User: Which surface does this antibody Fv cover on its target, an S-type pyocin family protein from Caulobacteraceae?

Target: MLTASRRETVDDKIARLYQRNGADFGAGSAEDYLDKVTAFTAKPPRDAETVKRPNGDTLIYQASTNTFAVVARDGTPRTMFKPTTGADYWAEQKTAAPRFGQRRQSTPTAG

Starting Fv: VH: QVQLVQSGAEVKKPGASVKVSCKASGYDSDNLNINWMRQAPGQGLEWMGWIIKQFGYATYADKFQGRVTFTLDTSISTAYMELSRLRSDDTAVYYCARYGRIDGSLMAYWGQGTLVTVSS VL: DVVMTQSPLSLPVTLGQPASISCRSSQSLLLKKGDNALHWYLQKPGQSPQLLIYLAPNRASGVPDRFSGSGSGTDFTLKISRVEAEDVGVYYCMQPLNTPYTFGQGTKLEIK

Folding the sequences together gives this model.
Amino acid sequence: MLTASRRETVDDKIARLYQRNGADFGAGSAEDYLDKVTAFTAKPPRDAETVKRPNGDTLIYQASTNTFAVVARDGTPRTMFKPTTGADYWAEQKTAAPRFGQRRQSTPTAG
Amino acid sequence: QVQLVQSGAEVKKPGASVKVSCKASGYDSDNLNINWMRQAPGQGLEWMGWIIKQFGYATYADKFQGRVTFTLDTSISTAYMELSRLRSDDTAVYYCARYGRIDGSLMAYWGQGTLVTVSS
Amino acid sequence: DVVMTQSPLSLPVTLGQPASISCRSSQSLLLKKGDNALHWYLQKPGQSPQLLIYLAPNRASGVPDRFSGSGSGTDFTLKISRVEAEDVGVYYCMQPLNTPYTFGQGTKLEIK
Repeated sequence: MLTASRRETVDDKIARLYQRNGADFGAGSAEDYLDKVTAFTAKPPRDAETVKRPNGDTLIYQASTNTFAVVARDGTPRTMFKPTTGADYWAEQKTAAPRFGQRRQSTPTAG
Repeated sequence: QVQLVQSGAEVKKPGASVKVSCKASGYDSDNLNINWMRQAPGQGLEWMGWIIKQFGYATYADKFQGRVTFTLDTSISTAYMELSRLRSDDTAVYYCARYGRIDGSLMAYWGQGTLVTVSS
Repeated sequence: DVVMTQSPLSLPVTLGQPASISCRSSQSLLLKKGDNALHWYLQKPGQSPQLLIYLAPNRASGVPDRFSGSGSGTDFTLKISRVEAEDVGVYYCMQPLNTPYTFGQGTKLEIK
């Protein structure tokens, strides 16, 4: 479920996702865009790859259509778009997924 | 191929409530991302809000906030709009609508409309 | 709220002649990659509205090619190259980008 932040309502988040990503899928409204994300993530195409993040997100990529999506454990869409670097983007996401959300810092601080 | 069938016309007195149903049938009828609009006699179209099934979330235009509620009964593929504390200027045809696709082209499916008349 | 302004509001047209309807939005409807979030609906007498044009230039399924949409940003136009009797009704532009979603006032097209 999308949640509001102090600076942004759920409606604002939905509008931003649509404005940013809707054209990739010919979506006629934010509602239409979210339907497309739901269809893609609830029953991923047979040729799509999936990986999970530690926070329960599922990442999905279909190379044949260059479609990347992220969905939360409860089914809430986080994003869907066509990455400019295609499969290279997916490779980066797969590599990063097991460590998503980890603090980078065990990096020593100066001091 | 999707059809939205709305409940019948209603006559109400000021101060009452009305609940309009919108049943989806046909291909992809479990898509219940429903917009609600109304049209007063001789007037233009006015968006009242929408409900998104997968979020359990509804947005209401400010004008209706506090008086309108959208709900879903997913077991019977039906959306509901309930408008309370009716006034004579709530007399209108109320529509439900959703988007869909035929051969990749966007379509809009509208219910047939429900006339609600508010008179003393 | 995004205000949608149509002109003209009344459009009497001779059968077989072209017609043009303007729609202006108070905010840009431009999406990334050049699409515009602007739809046109036709409401024929006694009927529910029907989607005619979506995302500015795209015809919905079954819409004749005498209907065309154009425009970008804040200024949009619907054209009918040759008006037919079945085109009578009220035309609405609508923005599906920012809630509350809003319609223009409507343009009533009549055969004179």

Advisor: It covers a mostly helical face and adjoining loops. Numbered sequentially along each chain, the target offers acidic Asp11, Glu31, Asp32 and Asp35, a hydrophobic patch around Ile14, Leu34 and Pro77, and a stretch from Tyr18 to Ser29. All structures and binding effects here come from predicted complexes and their computed interface quality, not from measurement.

User: What happens with isoleucine in place of heavy-chain Gln54 and methionine in place of light-chain Leu55?

Advisor: Gln54 hydrogen-bonds to target Thr38 and touches Pro77, while Leu55 rests on target Gly26 and Gly28. The variant scores below the start, which is retained. Its placement is uncertain; isoleucine's inability to keep the hydrogen bond may matter, but so may the methionine.

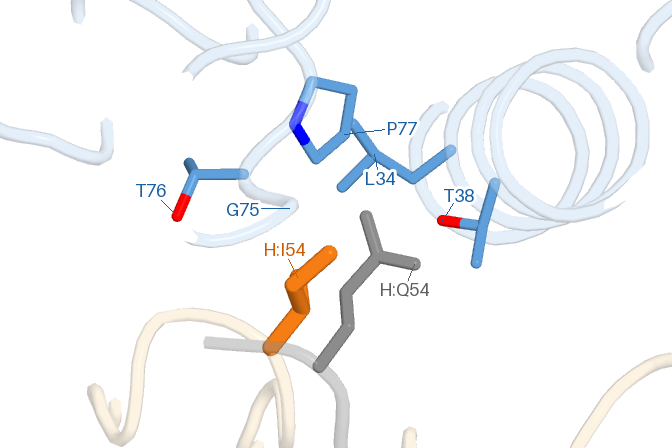
Isoleucine (orange) in place of heavy-chain Gln54 (gray), with target Thr38 and Pro77 in blue. Only one of the repeated predictions is pictured each time, with dashes for its possible hydrogen bonds; the text follows the consensus of the predictions, so the two can differ.

User: And tyrosine in place of both heavy-chain Phe55 and light-chain Pro96?

Advisor: Phe55 nestles among target Ile14, Leu34, Thr76 and Pro77, and Pro96 meets target Ser29. This is a much poorer predicted binder than the start, with no reliable docking. A hydroxyl in the hydrophobic patch or crowding at position 96 could be responsible.

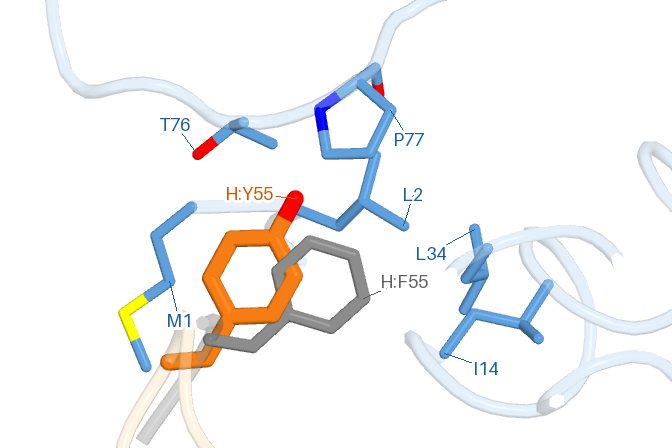
Tyrosine in place of heavy-chain Phe55, overlaid on the earlier pose beside target Ile14, Leu34 and Pro77.

User: What about threonine in place of light-chain Leu31?

Advisor: This CDR-L1 leucine lies against target Tyr18 and Gln19. The variant scores far below the start and cannot be placed with confidence. Threonine is probably too short and polar to cover the tyrosine ring as leucine does.

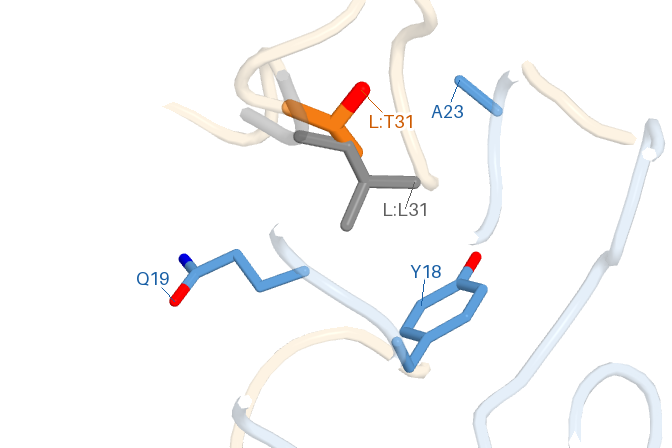
Threonine in place of light-chain Leu31, near target Tyr18 and Gln19.

User: How about serine in place of heavy-chain Tyr57, with lysine in place of heavy-chain Tyr99?

Advisor: Tyr57 touches target Val10 and hydrogen-bonds to Asp11; Tyr99, in CDR-H3, leans on target Ser29 and Glu31. The variant is expected to be a much weaker binder than the start. No dependable complex emerges. Lost aromatic packing may outweigh lysine's attraction to nearby acids, though the pair leaves the cause open.

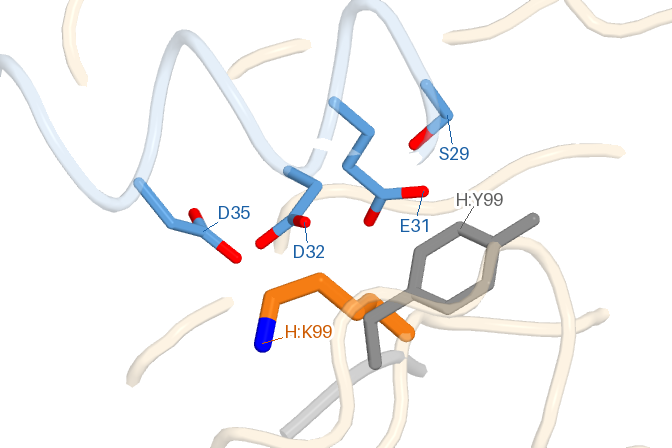
Lysine in place of heavy-chain Tyr99, near target Ser29, Glu31 and Asp32.

User: What does arginine do in place of both heavy-chain Gly56 and light-chain Tyr101?

Advisor: Gly56 has no consistent target contact, and Tyr101 only grazes target Ala30. The variant scores above the start and becomes the best design so far. Neither arginine adds a firm contact in this model. Light-chain Lys33 gains packing against target Ala23, while some packing on target Gly28, Ser29 and Thr38 disappears. These contacts do not explain the gain, but extra positive charge may suit the acidic surface.

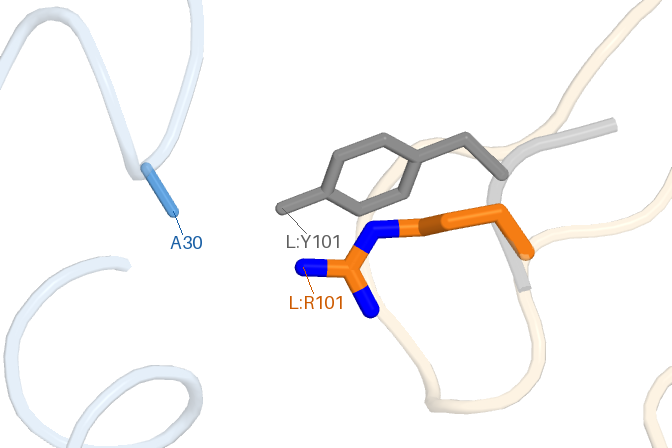
Arginine in place of light-chain Tyr101, near target Ala30.

User: On that design, what about serine in place of both heavy-chain Tyr57 and light-chain Pro57?

Advisor: Here the tyrosine sits against target Val10 and Asp11, and the proline has no regular target partner. This is a better predicted binder, so both serines carry forward. Heavy-chain Ser57 just brushes Val10, light-chain Ser57 stays unengaged, and light-chain Thr99 gains a hydrogen bond to Asp11. Removing the ring may open access to that acid, although neither serine is tested alone. The result also suggests that heavy-chain Lys99 drives the earlier drop, albeit in a different background.

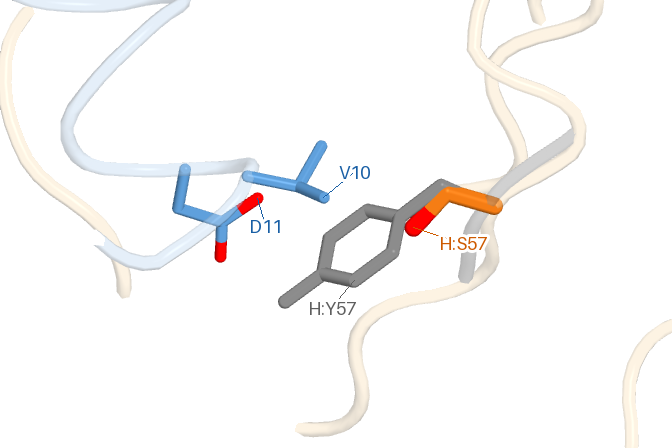
Serine in place of heavy-chain Tyr57, near target Val10 and Asp11.

User: And threonine in place of heavy-chain Leu106?

Advisor: This CDR-H3 leucine contacts target Gly28 and Asp32. The variant scores about level with the best design so far, so leucine stays. Threonine hydrogen-bonds to target Glu31 and heavy-chain Tyr99 to target Asp35, but heavy-chain Asn33 and Gln54 lose hydrogen bonds. The gains and losses seem to cancel.

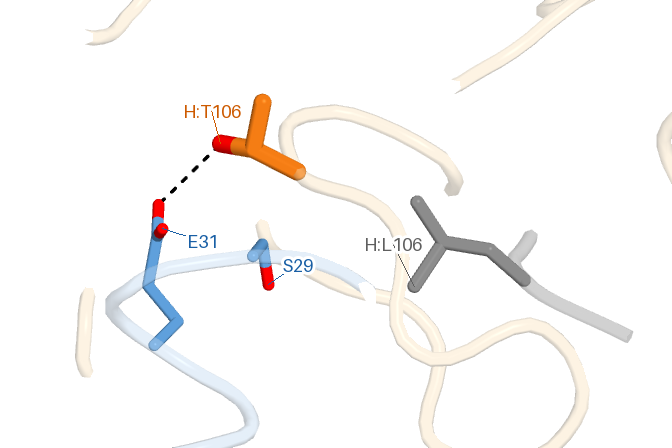
Threonine in place of heavy-chain Leu106, with the old binder overlaid on the new pose near target Ser29 and Glu31.

User: What comes of valine in place of light-chain Pro96?

Advisor: In the best design so far, this CDR-L3 proline has no persistent target contact. The variant is expected to be a stronger binder, and valine is kept. It lightly touches target Tyr18 and Gly28, while light-chain Leu97 trades packing on Tyr18 for a backbone hydrogen bond to target Gln19. Releasing proline's backbone constraint may let the loop settle. Valine is also smaller than the tyrosine tried here, which may help it fit.

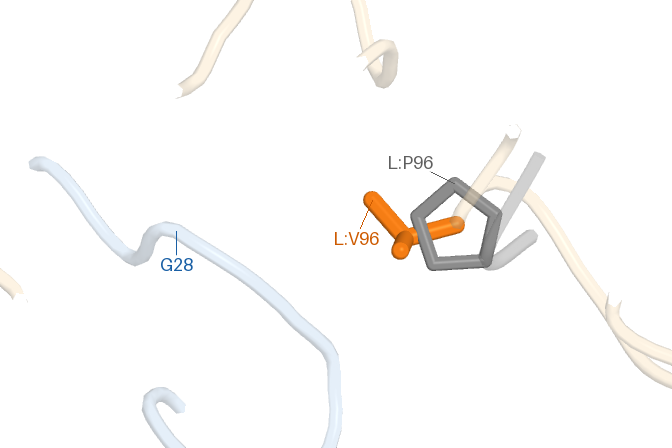
Valine in place of light-chain Pro96, near target Gly28.

User: What about tyrosine in place of heavy-chain Ile52, plus serine in place of light-chain Lys32?

Advisor: Ile52 meets target Ile14, and Lys32 lies along target Arg20. The variant scores far below the best design so far and has no trustworthy pose. The ring may crowd the helices, or serine may be too short to replace lysine's packing.

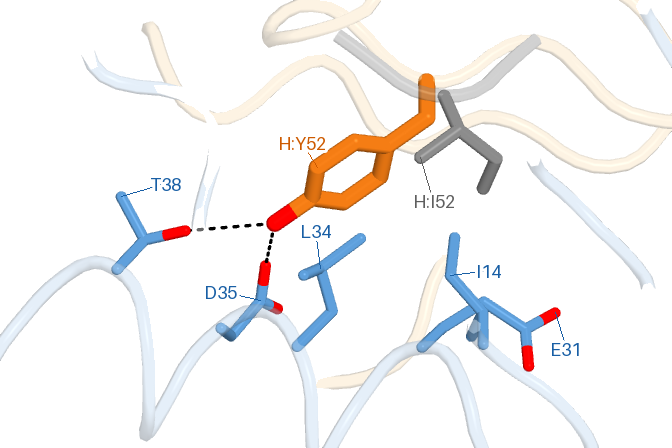
Tyrosine in place of heavy-chain Ile52, near target Ile14, Glu31 and Leu34.

User: And aspartate in place of light-chain Leu55?

Advisor: This CDR-L2 leucine now rests on target Gly28. Predicted binding is essentially unchanged, and leucine remains. Aspartate only skims target Tyr18, Ala27 and Gly28, suggesting that leucine's packing contributes little.

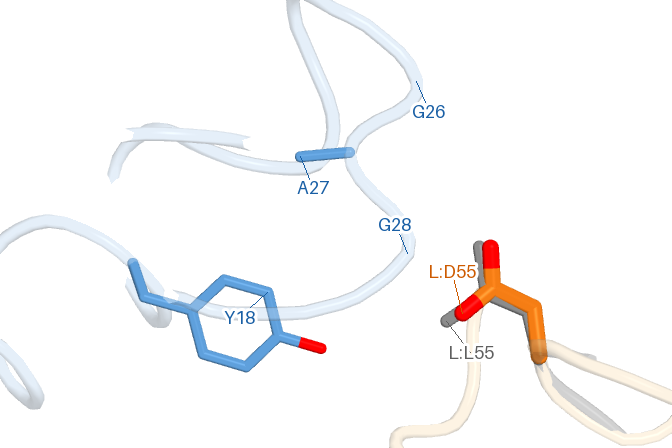
Aspartate in place of light-chain Leu55, near target Tyr18, Ala27 and Gly28.

User: How does aspartate in place of heavy-chain Trp50 fare with isoleucine in place of heavy-chain Thr59?

Advisor: Both original residues hydrogen-bond to target Asp11, and Trp50 also covers target Ile14 and Glu31. This is a far poorer predicted binder than the best design so far. Its contacts are unresolved, but removing both hydrogen-bond donors and setting a negative charge among acids are plausible causes.

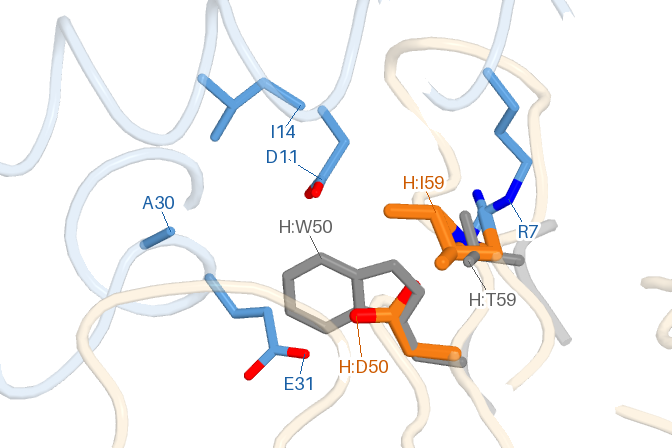
Aspartate in place of heavy-chain Trp50 and isoleucine in place of heavy-chain Thr59, near target Asp11, Ile14 and Glu31.

User: What of histidine in place of heavy-chain Trp50, with tryptophan in place of heavy-chain Ser57?

Advisor: Trp50 spans target Asp11, Ile14 and Glu31, while Ser57 now sits against target Val10. The variant is expected to be a much weaker binder than the best design so far, and its docking is unclear. Histidine may underfill one space, or tryptophan overfill the other.

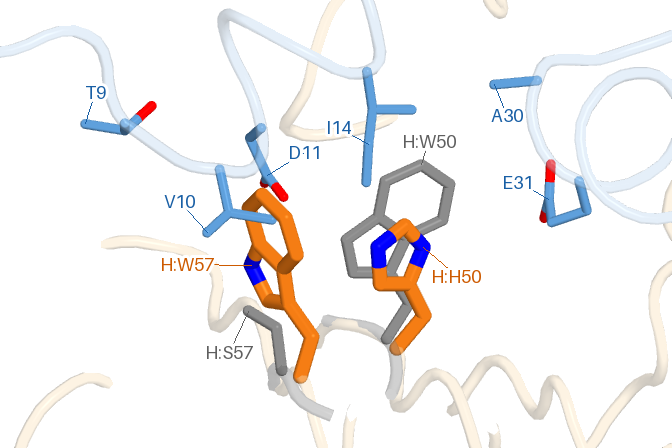
Histidine in place of heavy-chain Trp50 and tryptophan in place of heavy-chain Ser57, overlaid on the earlier pose near target Val10, Asp11 and Ile14.

User: And leucine in place of heavy-chain Gln54, with histidine in place of heavy-chain Thr59?

Advisor: Gln54 now hydrogen-bonds to target Asp35, Thr38 and the Leu34 backbone, and touches Pro77; Thr59 bonds to target Asp11. The variant scores below the best design so far. Leucine keeps only the Pro77 contact, while histidine preserves the Asp11 bond. Heavy-chain Trp50 and Arg56 and light-chain Thr99 also lose hydrogen bonds. Losing glutamine's polar tip is a likely cause, consistent with the isoleucine variant at this position, though neither isolates it.

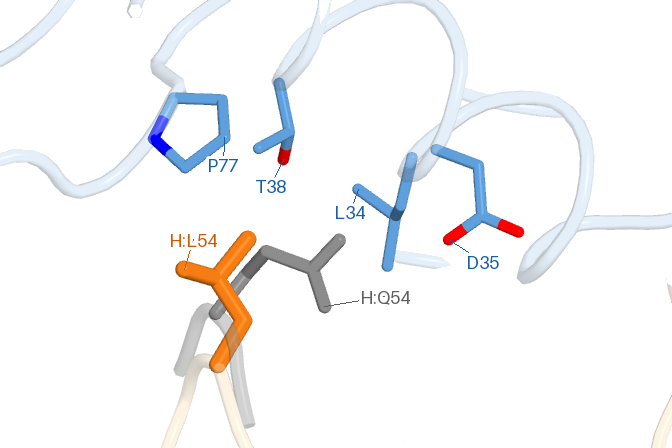
Leucine in place of heavy-chain Gln54, near target Leu34, Asp35, Thr38 and Pro77.

User: What happens with isoleucine in place of heavy-chain Asn33 and glutamate in place of heavy-chain Arg56?

Advisor: Asn33 touches target Glu31 and hydrogen-bonds to Asp35. Arg56 by now forms a salt bridge with target Asp74 and a hydrogen bond with Thr76. The variant scores far below the best design so far, with no credible placement. Isoleucine cannot replace asparagine's bond, and glutamate may repel Asp74; either could account for the drop.

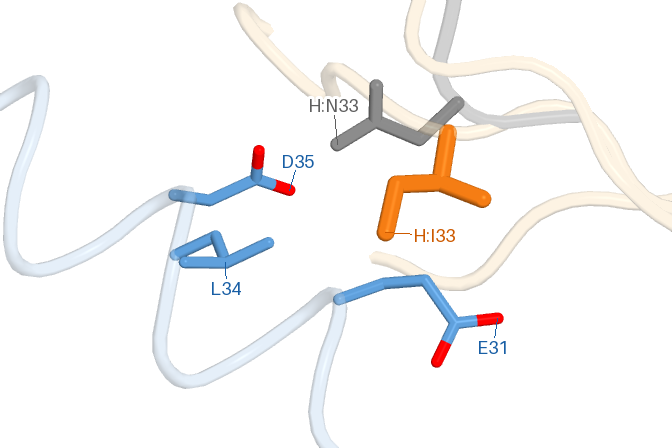
Isoleucine in place of heavy-chain Asn33, overlaid on the earlier pose near target Glu31 and Asp35.

User: Which design ranks highest overall?

Advisor: The one carrying heavy-chain Arg56 and Ser57 with light-chain Ser57, Val96 and Arg101. It is a far better predicted binder than the start, with a confidently modelled interface.

Its sequence: VH: QVQLVQSGAEVKKPGASVKVSCKASGYDSDNLNINWMRQAPGQGLEWMGWIIKQFRSATYADKFQGRVTFTLDTSISTAYMELSRLRSDDTAVYYCARYGRIDGSLMAYWGQGTLVTVSS VL: DVVMTQSPLSLPVTLGQPASISCRSSQSLLLKKGDNALHWYLQKPGQSPQLLIYLASNRASGVPDRFSGSGSGTDFTLKISRVEAEDVGVYYCMQVLNTPRTFGQGTKLEIK

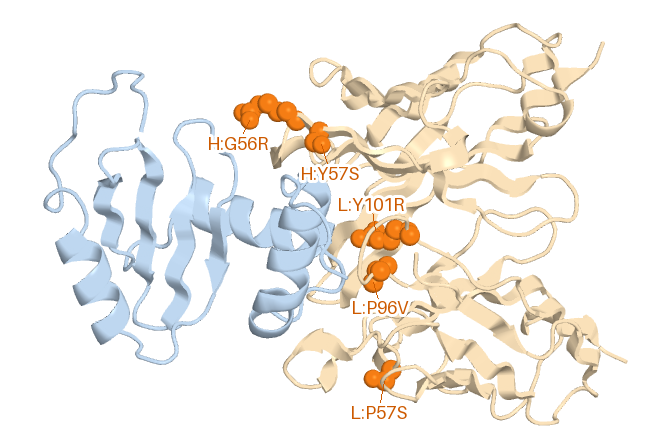
The whole final complex, with the target pale blue, the binder pale orange and side chains that differ from the start as orange spheres.

User: So what does this target want from a binder?

Advisor: The predictions favor hydrogen-bond donors and positive charges facing its acids. Heavy-chain Trp50 and Thr59 and light-chain Thr99 serve target Asp11, while heavy-chain Asn31, Asn33 and Gln54 serve target Asp35. In the final model, heavy-chain Arg56 and Arg101 pair with target Asp74 and Asp32, and light-chain Lys33 and Arg101 with target Asp24 and Glu31, respectively.

They also favor fitted hydrophobic or aromatic side chains: heavy-chain Trp50, Ile52 and Phe55 around target Ile14, heavy-chain Tyr99 against target Glu31, and light-chain Leu31 on target Tyr18. Valine suits light-chain position 96, and a small residue appears to suit heavy-chain position 57. Heavy-chain Leu106 and light-chain Leu55 each tolerate the polar substitution tried.

The predictions disfavor a short polar residue at light-chain position 31. With less certainty, because those substitutions come in pairs, they also disfavor acids facing acids, nonpolar replacements for hydrogen-bond donors, and added bulk around the hydrophobic patch.